The target was a DUF2789 domain-containing protein from Alteromonadaceae.

Target sequence: MLTENLEMKDLFLQLGLANDDESIETFISEHKGLEKSVKLEEAPFWTESQATFIRQSFFEDAEWTELIDQLDNRLR

Starting antibody Fv, with heavy (HC) and light (LC) chains each numbered sequentially: VH: EVQLVQSGGDLVQPGGSLRLSCAVSGFTVSDYFMTWVRQAPGRGLEWVSLISISGSTYYADSVKGRFTISRDNSKNTLYLQMNSLRVEDTAVYYCARLTFDADGDAYLDYWGQGTLVTVSS VL: DIQMTQSPSALSASVGDRVTITCQASQDISTYLNWYQQKPGKAPKLLIYDASKLQTGVPSRFSGGGSGTDFTFTISSLQPEDIATYYCHQVKTARMTFGQGTKVELK

Computed backbone of the complex, before any changes:
Amino acid sequence: MLTENLEMKDLFLQLGLANDDESIETFISEHKGLEKSVKLEEAPFWTESQATFIRQSFFEDAEWTELIDQLDNRLR
Amino acid sequence: EVQLVQSGGDLVQPGGSLRLSCAVSGFTVSDYFMTWVRQAPGRGLEWVSLISISGSTYYADSVKGRFTISRDNSKNTLYLQMNSLRVEDTAVYYCARLTFDADGDAYLDYWGQGTLVTVSS
Amino acid sequence: DIQMTQSPSALSASVGDRVTITCQASQDISTYLNWYQQKPGKAPKLLIYDASKLQTGVPSRFSGGGSGTDFTFTISSLQPEDIATYYCHQVKTARMTFGQGTKVELK
């Protein structure tokens, strides 16, 4: 499976979020400034299912991990 | 009342095969990550294998290609198929449930009673 | 893979003593570390998760701390029922690993 085929819009769809370019940028802008000491999955804006998906994706080193790392960097 | 009841331990010769079973009750086996952990006599704990909720499988390098983790959801049972057994596979084998809680913390909260596998000529 | 090095491998202590066990990870594991107690002939029992959180029903004399690569586990006042082997366990990724264990014996 080629992880390069997944895009940020696919991750947002998987998280149950609006996934058009404008919605993605709005989400990032609204939540930018996450403290470095806070684990991404512990951020207050996730639902429980979103937090679980993020943690389990890192745990499994899943196909989503690169996109989740990119999102994490952009939220800081 | 979560229980994990293990069976299938035996004495086998090197090169032999064995299937371990872990029958679970109090939860559905496919709703959790499930794990095998072993402990050689007088030794520490060693992670062996894990199966995720989605069915992805993971193996320690020492067993990869020889052991297969699987589950049968209709029997609510976890399995470890062990092929090409070696003397160094001699251990008590535990099945355990890996739980991710609401904060995303992961831990082995319920364990089976352990079953002994002895590989000896 | 992430290697976990536990110290000491064994210790003897008296009832009432403070016992400290350390665990070192070969790379940063944040706080993704648990501690288990195992008595002879029994399955391990979870005591501490996420480096410092006590599992329900675990006595408060048990504590944990640390983050990154260096972790500690402490029994503030050793009781006879605490005689066991203790393991640290990293859960950062699916390829989980245990420390080699620390056997705690009564002096």
């Amino acid at each position: 499976m080629l992880t390069e085929n997944l895009e940020m819009k696919d991750l947002f769809l998987q998280l149950g979020l609006a996934n058009d370019d404008e919605s993605i940028e709005t989400f990032i802008s609204e939540h930018k400034g996450l403290e470095k000491s806070v684990k991404l999955e512990e951020a207050p804006f996730w639902t429980e299912s979103q937090a679980t998906f993020i943690r389990q994706s890192f745990f499994e080193d899943a196909e989503w991990t690169e996109l989740i790392d990119q999102l994490d960097n952009r939220l800081r | 009342e979560v229980q994990l009841v293990q069976s299938g331990g035996d004495l086998v010769q090197p090169g032999g095969s064995l299937r371990l079973s872990c029958a679970v009750s109090g939860f559905t086996v496919s709703d959790y990550f499930m794990t095998w952990v072993r402990q050689a006599p007088g030794r520490g704990l060693e992670w062996v294998s894990l199966i995720s909720i989605s069915g992805s499988t993971y193996y320690a390098d020492s067993v990869k290609g020889r052991f297969t983790i699987s589950r049968d959801n209709s029997k609510n049972t976890l399995y470890l198929q062990m092929n090409s057994l070696r003397v160094e596979d001699t251990a008590v084998y535990y099945c355990a449930r890996l739980t991710f809680d609401a904060d995303g913390d992961a831990y082995l909260d319920y364990w089976g009673q352990g079953t002994l596998v002895t590989v000896s000529s | 893979d992430i290697q976990m090095t536990q110290s000491p491998s064994a210790l003897s202590a008296s009832v009432g003593d403070r016992v400290t066990i350390t665990c070192q990870a070969s790379q940063d594991i944040s706080t993704y570390l648990n501690w288990y107690q195992q008595k002879p002939g029994k399955a391990p029992k979870l005591l501490i998760y996420d480096a410092s959180k006590l599992q329900t029903g675990v006595p408060s004399r048990f504590s944990g701390g640390g983050s990154g690569t260096d972790f500690t586990f402490t029994i503030s006042s050793l009781q006879p029922e605490d005689i066991a082997t203790y393991y640290c366990h990293q859960v950062k990724t699916a390829r989980m690993t245990f420390g080699q264990g620390t056997k705690v014996e009564l002096k």

Every structure and every change in binding here came from a computational model, and none was measured.

## Variant 1: HC L50K and L98M

Scored against the target, the variant with HC L50K and L98M showed a large loss in predicted affinity. Both leucines, in CDR-H2 and CDR-H3 respectively, had rested against target F59. The variant could not be placed reliably, so we had no new contacts to inspect. A charged lysine beside an aromatic ring in a greasy pocket was the natural suspect, though the methionine may have contributed. The starting design remained our baseline.

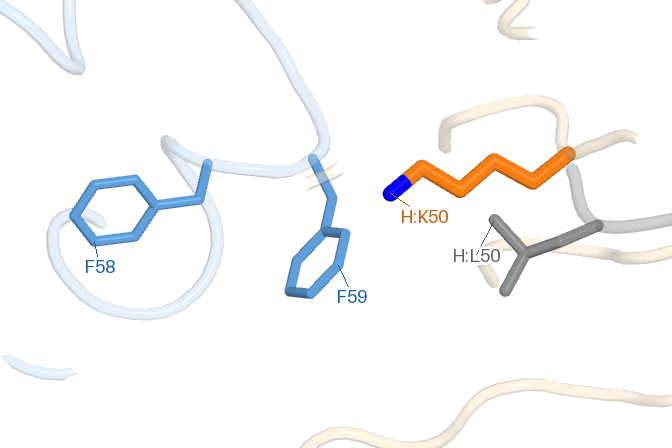
HC L50K is shown near target F58 and F59, with the old side chain gray, the new one orange and target residues blue. Only one of the repeated predictions is pictured each time, with dashes for its possible hydrogen bonds; the text counts only contacts that most of the models share.

## Variant 2: LC T31V

The binder was changed by LC T31V, and what followed was weaker predicted binding. This CDR-L1 threonine had made a hydrogen bond to target K39. Valine has much the same shape, with a methyl in place of the hydroxyl, and it merely leaned on the lysine. That packing apparently could not repay the lost bond, and threonine stayed.

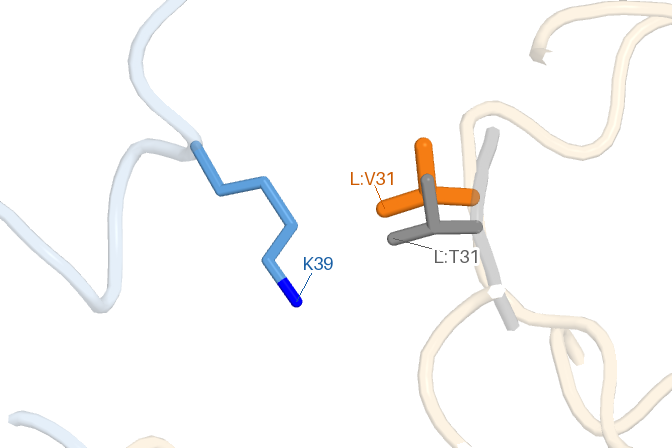
LC T31V is shown beside target K39.

## Variant 3: HC D103N and LC K92E

With HC D103N and LC K92E, binding was expected to stay about level with the baseline. HC 103, in CDR-H3, only grazed target E41 and E42, before and after. LC 92, in CDR-L3, kept its hydrogen bond to target R55. Notice that this bond came from the binder's backbone, which may be why even a charge reversal was tolerated. Neither mutation was kept.

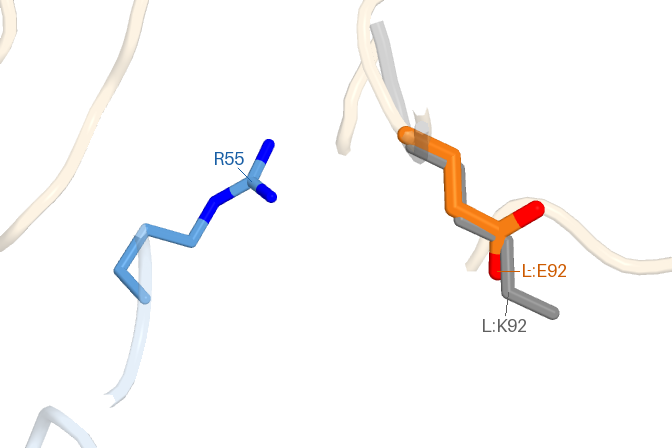
LC K92E is shown beside target R55.

## Variant 4: HC Y58H

Predicted binding with HC Y58H held roughly steady. The CDR-H2 tyrosine had lain against target E60, hydrogen bonding to both its side chain and its backbone. Histidine gave up the backbone bond but kept the rest, so a smaller polar ring seemed able to do much the same job. The baseline did not move.

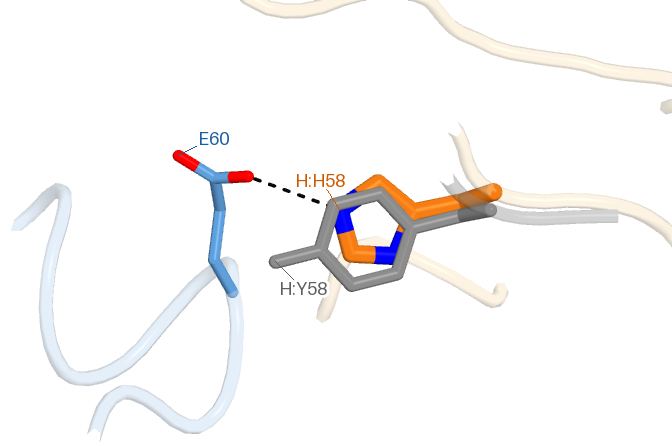
HC Y58H is shown next to target E60.

## Variant 5: LC T93I

The computed effect of LC T93I on binding was essentially neutral. Threonine at this CDR-L3 position only brushed target F58 and F59, and so did isoleucine. Extra hydrophobic surface generally pays only when it gets buried, and here it probably did not. The mutation was left behind.

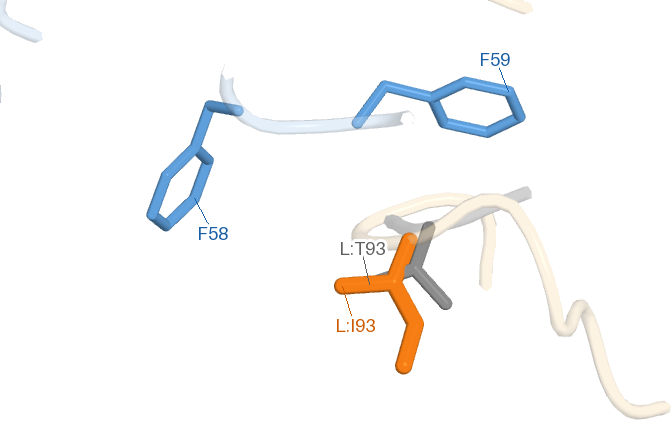
LC T93I is shown near target F58 and F59.

## Variant 6: HC G104T and LC A94Y

HC G104T with LC A94Y left the binder's predicted affinity about where it was. In CDR-H3, threonine gained packing against target E41 and R55 but lost the backbone hydrogen bond that glycine had made to R55. In CDR-L3, tyrosine preserved alanine's packing and main-chain bond with target F59 and also reached E60, while LC M96 lost touch with F59. Gains and losses may simply have cancelled, and the baseline stood.

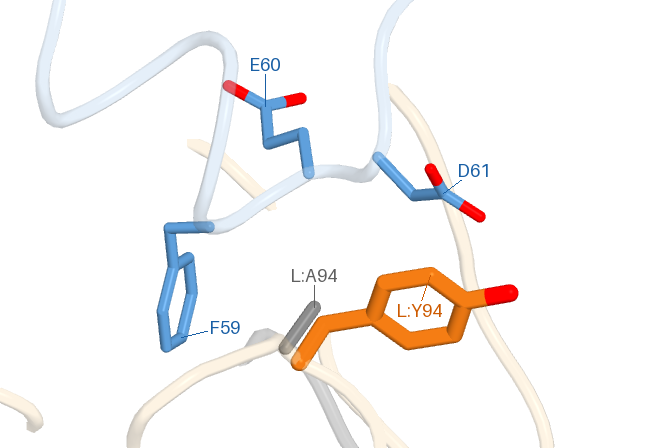
LC A94Y is shown with target F59, E60 and D61.

## Variant 7: HC F100V and LC K92R

The variant with HC F100V and LC K92R showed a large loss in computed affinity and was dropped. The CDR-H3 phenylalanine had spread across target R55, Q56 and F59, while LC K92 had bonded to R55 through its backbone. No trustworthy complex emerged for the variant. Since LC 92 had already tolerated glutamate, the missing ring was the likelier cause, although this pair could not settle it.

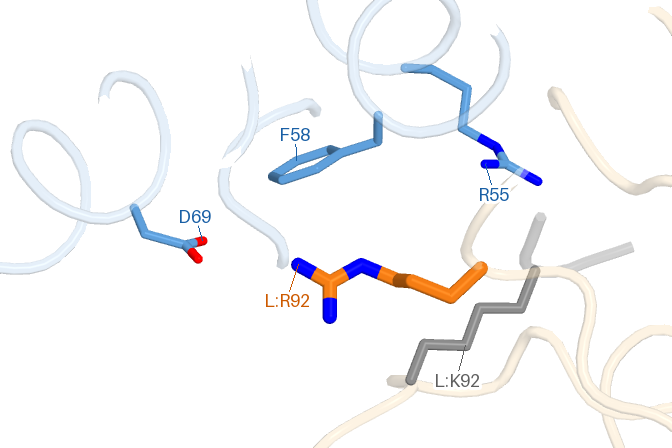
LC K92R is shown with target R55, F58 and D69.

## Variant 8: HC S52K and I53Q

CDR-H2 was changed by HC S52K and I53Q, and the prediction was severely impaired binding. The serine had hydrogen bonded to target E60, and the isoleucine had hardly reached target Q56. You might expect a lysine to suit a glutamate, yet the model found no convincing way to dock this variant. Perhaps a long side chain could not fit where a small hydroxyl had, though the glutamine could share the blame. Both were discarded.

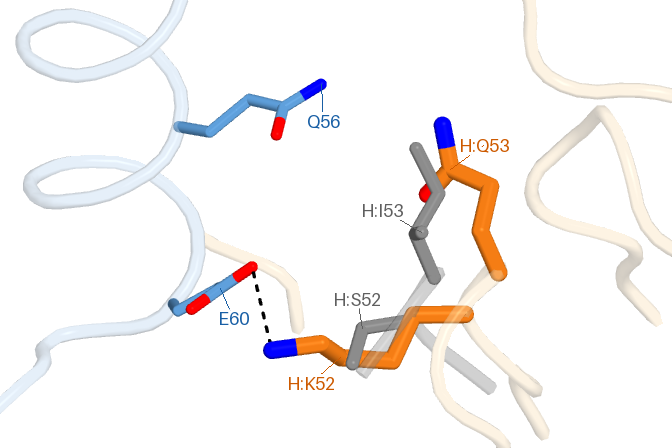
HC S52K and I53Q are shown near target Q56 and E60.

## Variant 9: LC Y32F and T93R

With LC Y32F and T93R, binding was expected to decrease relative to the baseline. In CDR-L1, phenylalanine still lay against target K39 and R55, but without the hydroxyl it lost the hydrogen bond to target E41. The arginine bonded to the backbone of target F58, which threonine had only skimmed, while neighbouring LC K92 lost its backbone bond to R55. The new bond apparently did not cover those losses, so the starting design remained the baseline.

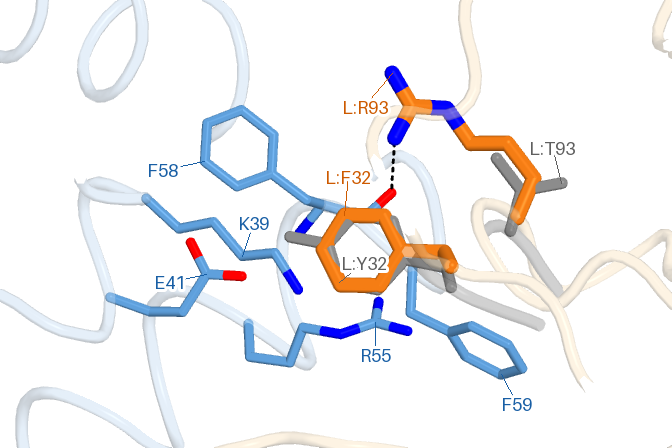
LC Y32F and T93R are shown with target K39, E41, R55, F58 and F59.

## Variant 10: HC Y58H and G104V

Predicted binding with HC Y58H and G104V improved, and this pair became the new baseline. Valine nestled against target E41, A51 and R55 while keeping glycine's backbone hydrogen bond to R55. Histidine still touched target E60, now without hydrogen bonds. Elsewhere, LC Y32 gained packing with target F58, LC M96 left F59, and HC D103 came close to the like-charged target E48.

Because Y58H alone had been neutral, valine probably supplied the gain. Compare it with the earlier threonine at HC 104, which also added packing but gave up the backbone bond.

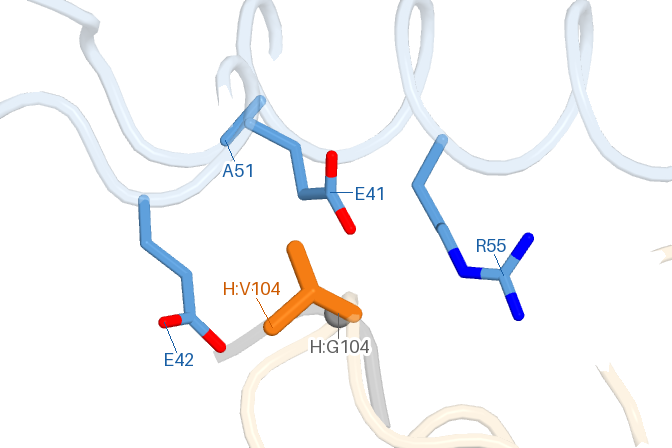
HC G104V is shown among target E41, E42, A51 and R55.

## Variant 11: HC F33Y and F100P

The modelled effect of HC F33Y and F100P on binding was strongly negative. In CDR-H1, tyrosine stayed against target F59 and E60 and added a hydrogen bond to E60, but lost Q56. Proline made no lasting contact where phenylalanine had covered target R55, Q56 and F59. HC S52 also lost its bond to E60, and HC V104 came away from target A51. Removing the ring at HC 100, and perhaps bending the loop, plausibly did most of the damage. Neither mutation went forward.

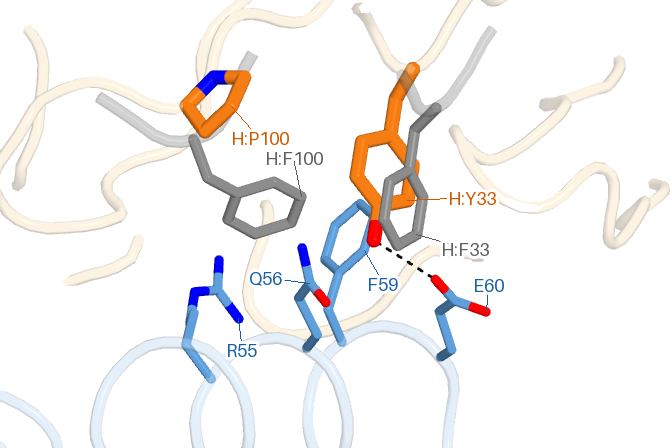
HC F33Y and F100P are shown with target R55, Q56, F59 and E60.

## Variant 12: LC Y32L and D50V

LC Y32L and D50V rendered the binder far weaker in the prediction. The tyrosine had contacted target K39, R55 and F58 and hydrogen bonded to E41. The CDR-L2 aspartate had formed a salt bridge with K39, despite sitting near the acidic target E42. The variant's placement was too uncertain to read, but aliphatic side chains cannot make those polar interactions, which offered a likely explanation. The baseline was retained.

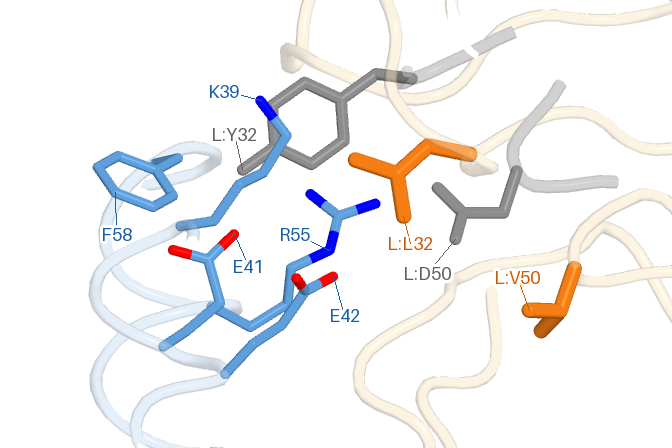
LC Y32L and D50V are shown with target K39, E41, E42, R55 and F58.

## Variant 13: HC F100L

Scored against the target, HC F100L showed a loss in predicted affinity. Leucine still met target R55 and Q56 but no longer reached F59. HC D103 also moved away from target E48, which evidently did not compensate. Here we had HC 100 in isolation, and the result suggested that hydrophobicity was not enough without the reach of an aromatic ring. Phenylalanine stayed.

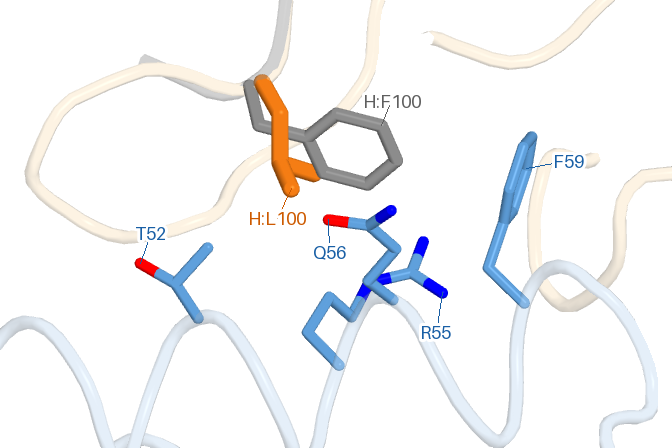
HC F100L is shown with target T52, R55, Q56 and F59.

## Variant 14: HC D103G

The binder was changed by HC D103G, and what followed was enhanced binding in the model. In this baseline, the aspartate had pressed against target E48 and T52, putting acid next to acid. Glycine only lightly touched target T52, R55 and Q56, and LC M96 regained its contact with F59. Relief of repulsion was a reasonable reading, perhaps helped by a more flexible loop. Recall that the neutral variant containing D103N came before this residue approached E48. Glycine joined the baseline.

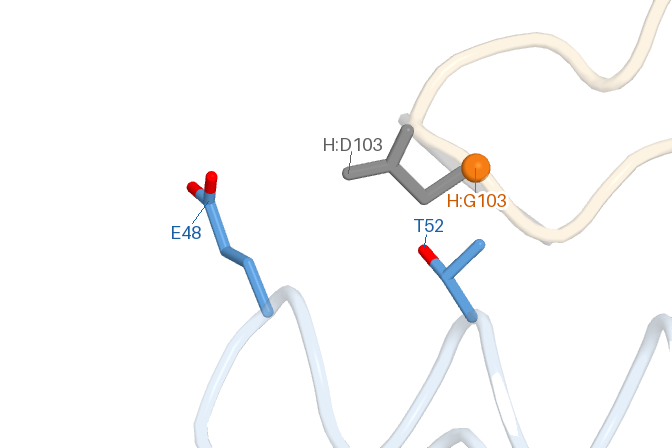
HC D103G is shown near target E48 and T52.

## Variant 15: HC A102D and LC Q55H

With HC A102D and LC Q55H, binding was expected to increase over the baseline, and both were carried forward. Neither original residue had held a steady contact with the target. The new CDR-H3 aspartate just grazed target T52, the CDR-L2 histidine made no stable contact, and LC M96 slipped off target F59 again. The contacts did not explain this gain.

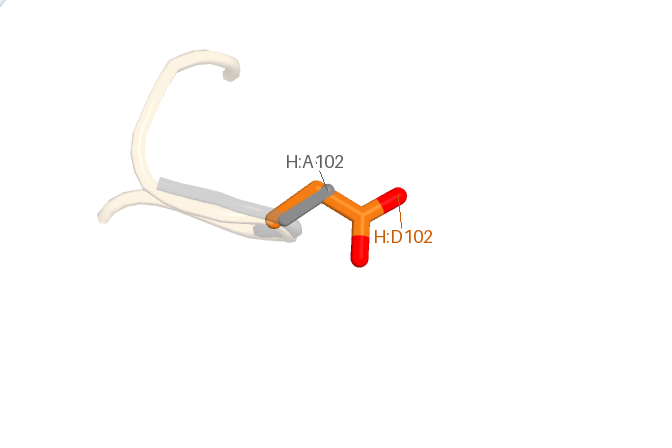
HC A102D is shown with no target residue close enough to draw.

## Variant 16: HC F33N and L98Y

Predicted binding with HC F33N and L98Y worsened sharply. The phenylalanine had covered target Q56, F59 and E60, and the leucine had also touched F59. With no dependable structure for the variant, we could only infer a cause: asparagine may have stripped away hydrophobic cover, while tyrosine may have crowded the same pocket. The pair was rejected.

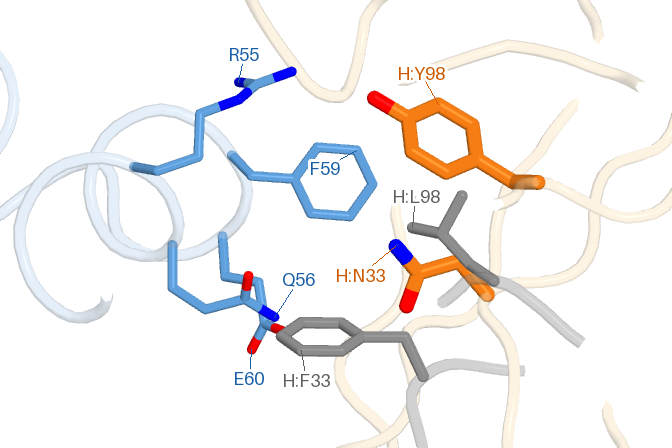
HC F33N and L98Y are shown with target R55, Q56, F59 and E60.

## Variant 17: HC G103N and LC T31S

The computed effect of HC G103N and LC T31S on binding was negative. In the current baseline, glycine had a backbone hydrogen bond to target Q56. Asparagine lost it and only skimmed target E48, T52 and R55. Serine preserved threonine's bond to target K39, so suspicion fell mainly on HC 103, where glycine may have allowed a favourable loop shape. Neither mutation was adopted.

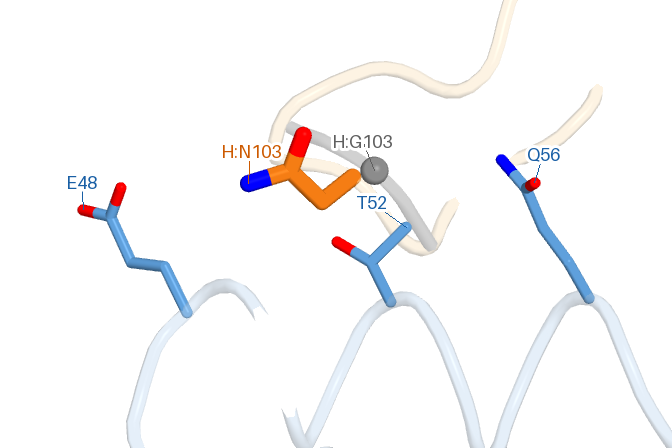
HC G103N is shown near target E48, T52 and Q56.

## The resulting design and what the target favored

The best design was variant 15, carrying HC Y58H, A102D, D103G and G104V together with LC Q55H. It was predicted to bind far better than the start, and its interface was modelled with confidence.

Final sequence: VH: EVQLVQSGGDLVQPGGSLRLSCAVSGFTVSDYFMTWVRQAPGRGLEWVSLISISGSTHYADSVKGRFTISRDNSKNTLYLQMNSLRVEDTAVYYCARLTFDDGVDAYLDYWGQGTLVTVSS VL: DIQMTQSPSALSASVGDRVTITCQASQDISTYLNWYQQKPGKAPKLLIYDASKLHTGVPSRFSGGGSGTDFTFTISSLQPEDIATYYCHQVKTARMTFGQGTKVELK

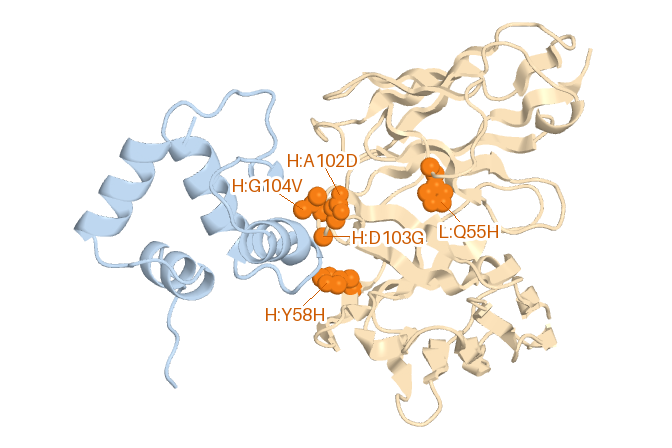
The whole final complex is shown with the target pale blue, the binder pale orange and side chains that differ from the start as orange spheres.

So what did this target want? Around target F59, the predictions favored hydrophobic cover from HC F33, L98 and F100 and LC A94, with the clearest case for a ring at HC 100. Target R55 was held by backbone hydrogen bonds from HC V104 and LC V91 and K92. Nearby, the preferred combination was a compact hydrophobic valine at HC 104 and glycine at HC 103.

At the polar edges, the predictions favored hydroxyls and a matching charge. LC T31 and D50 met target K39, and LC Y32 bonded to target E41. In the final model, HC S52, S54 and S56 all bonded to target E60, while HC 58, which accepted either tyrosine or histidine, reached the backbone of target F59.

The predictions argued against shrinking HC F100, replacing the polar partners of target K39 and E41 with hydrophobic residues, and leaving an acid against target E48. More tentatively, since those mutations came in pairs, they also argued against putting charge or extra bulk at HC 50 and 98, a small polar residue at HC 33, or a long side chain at HC 52.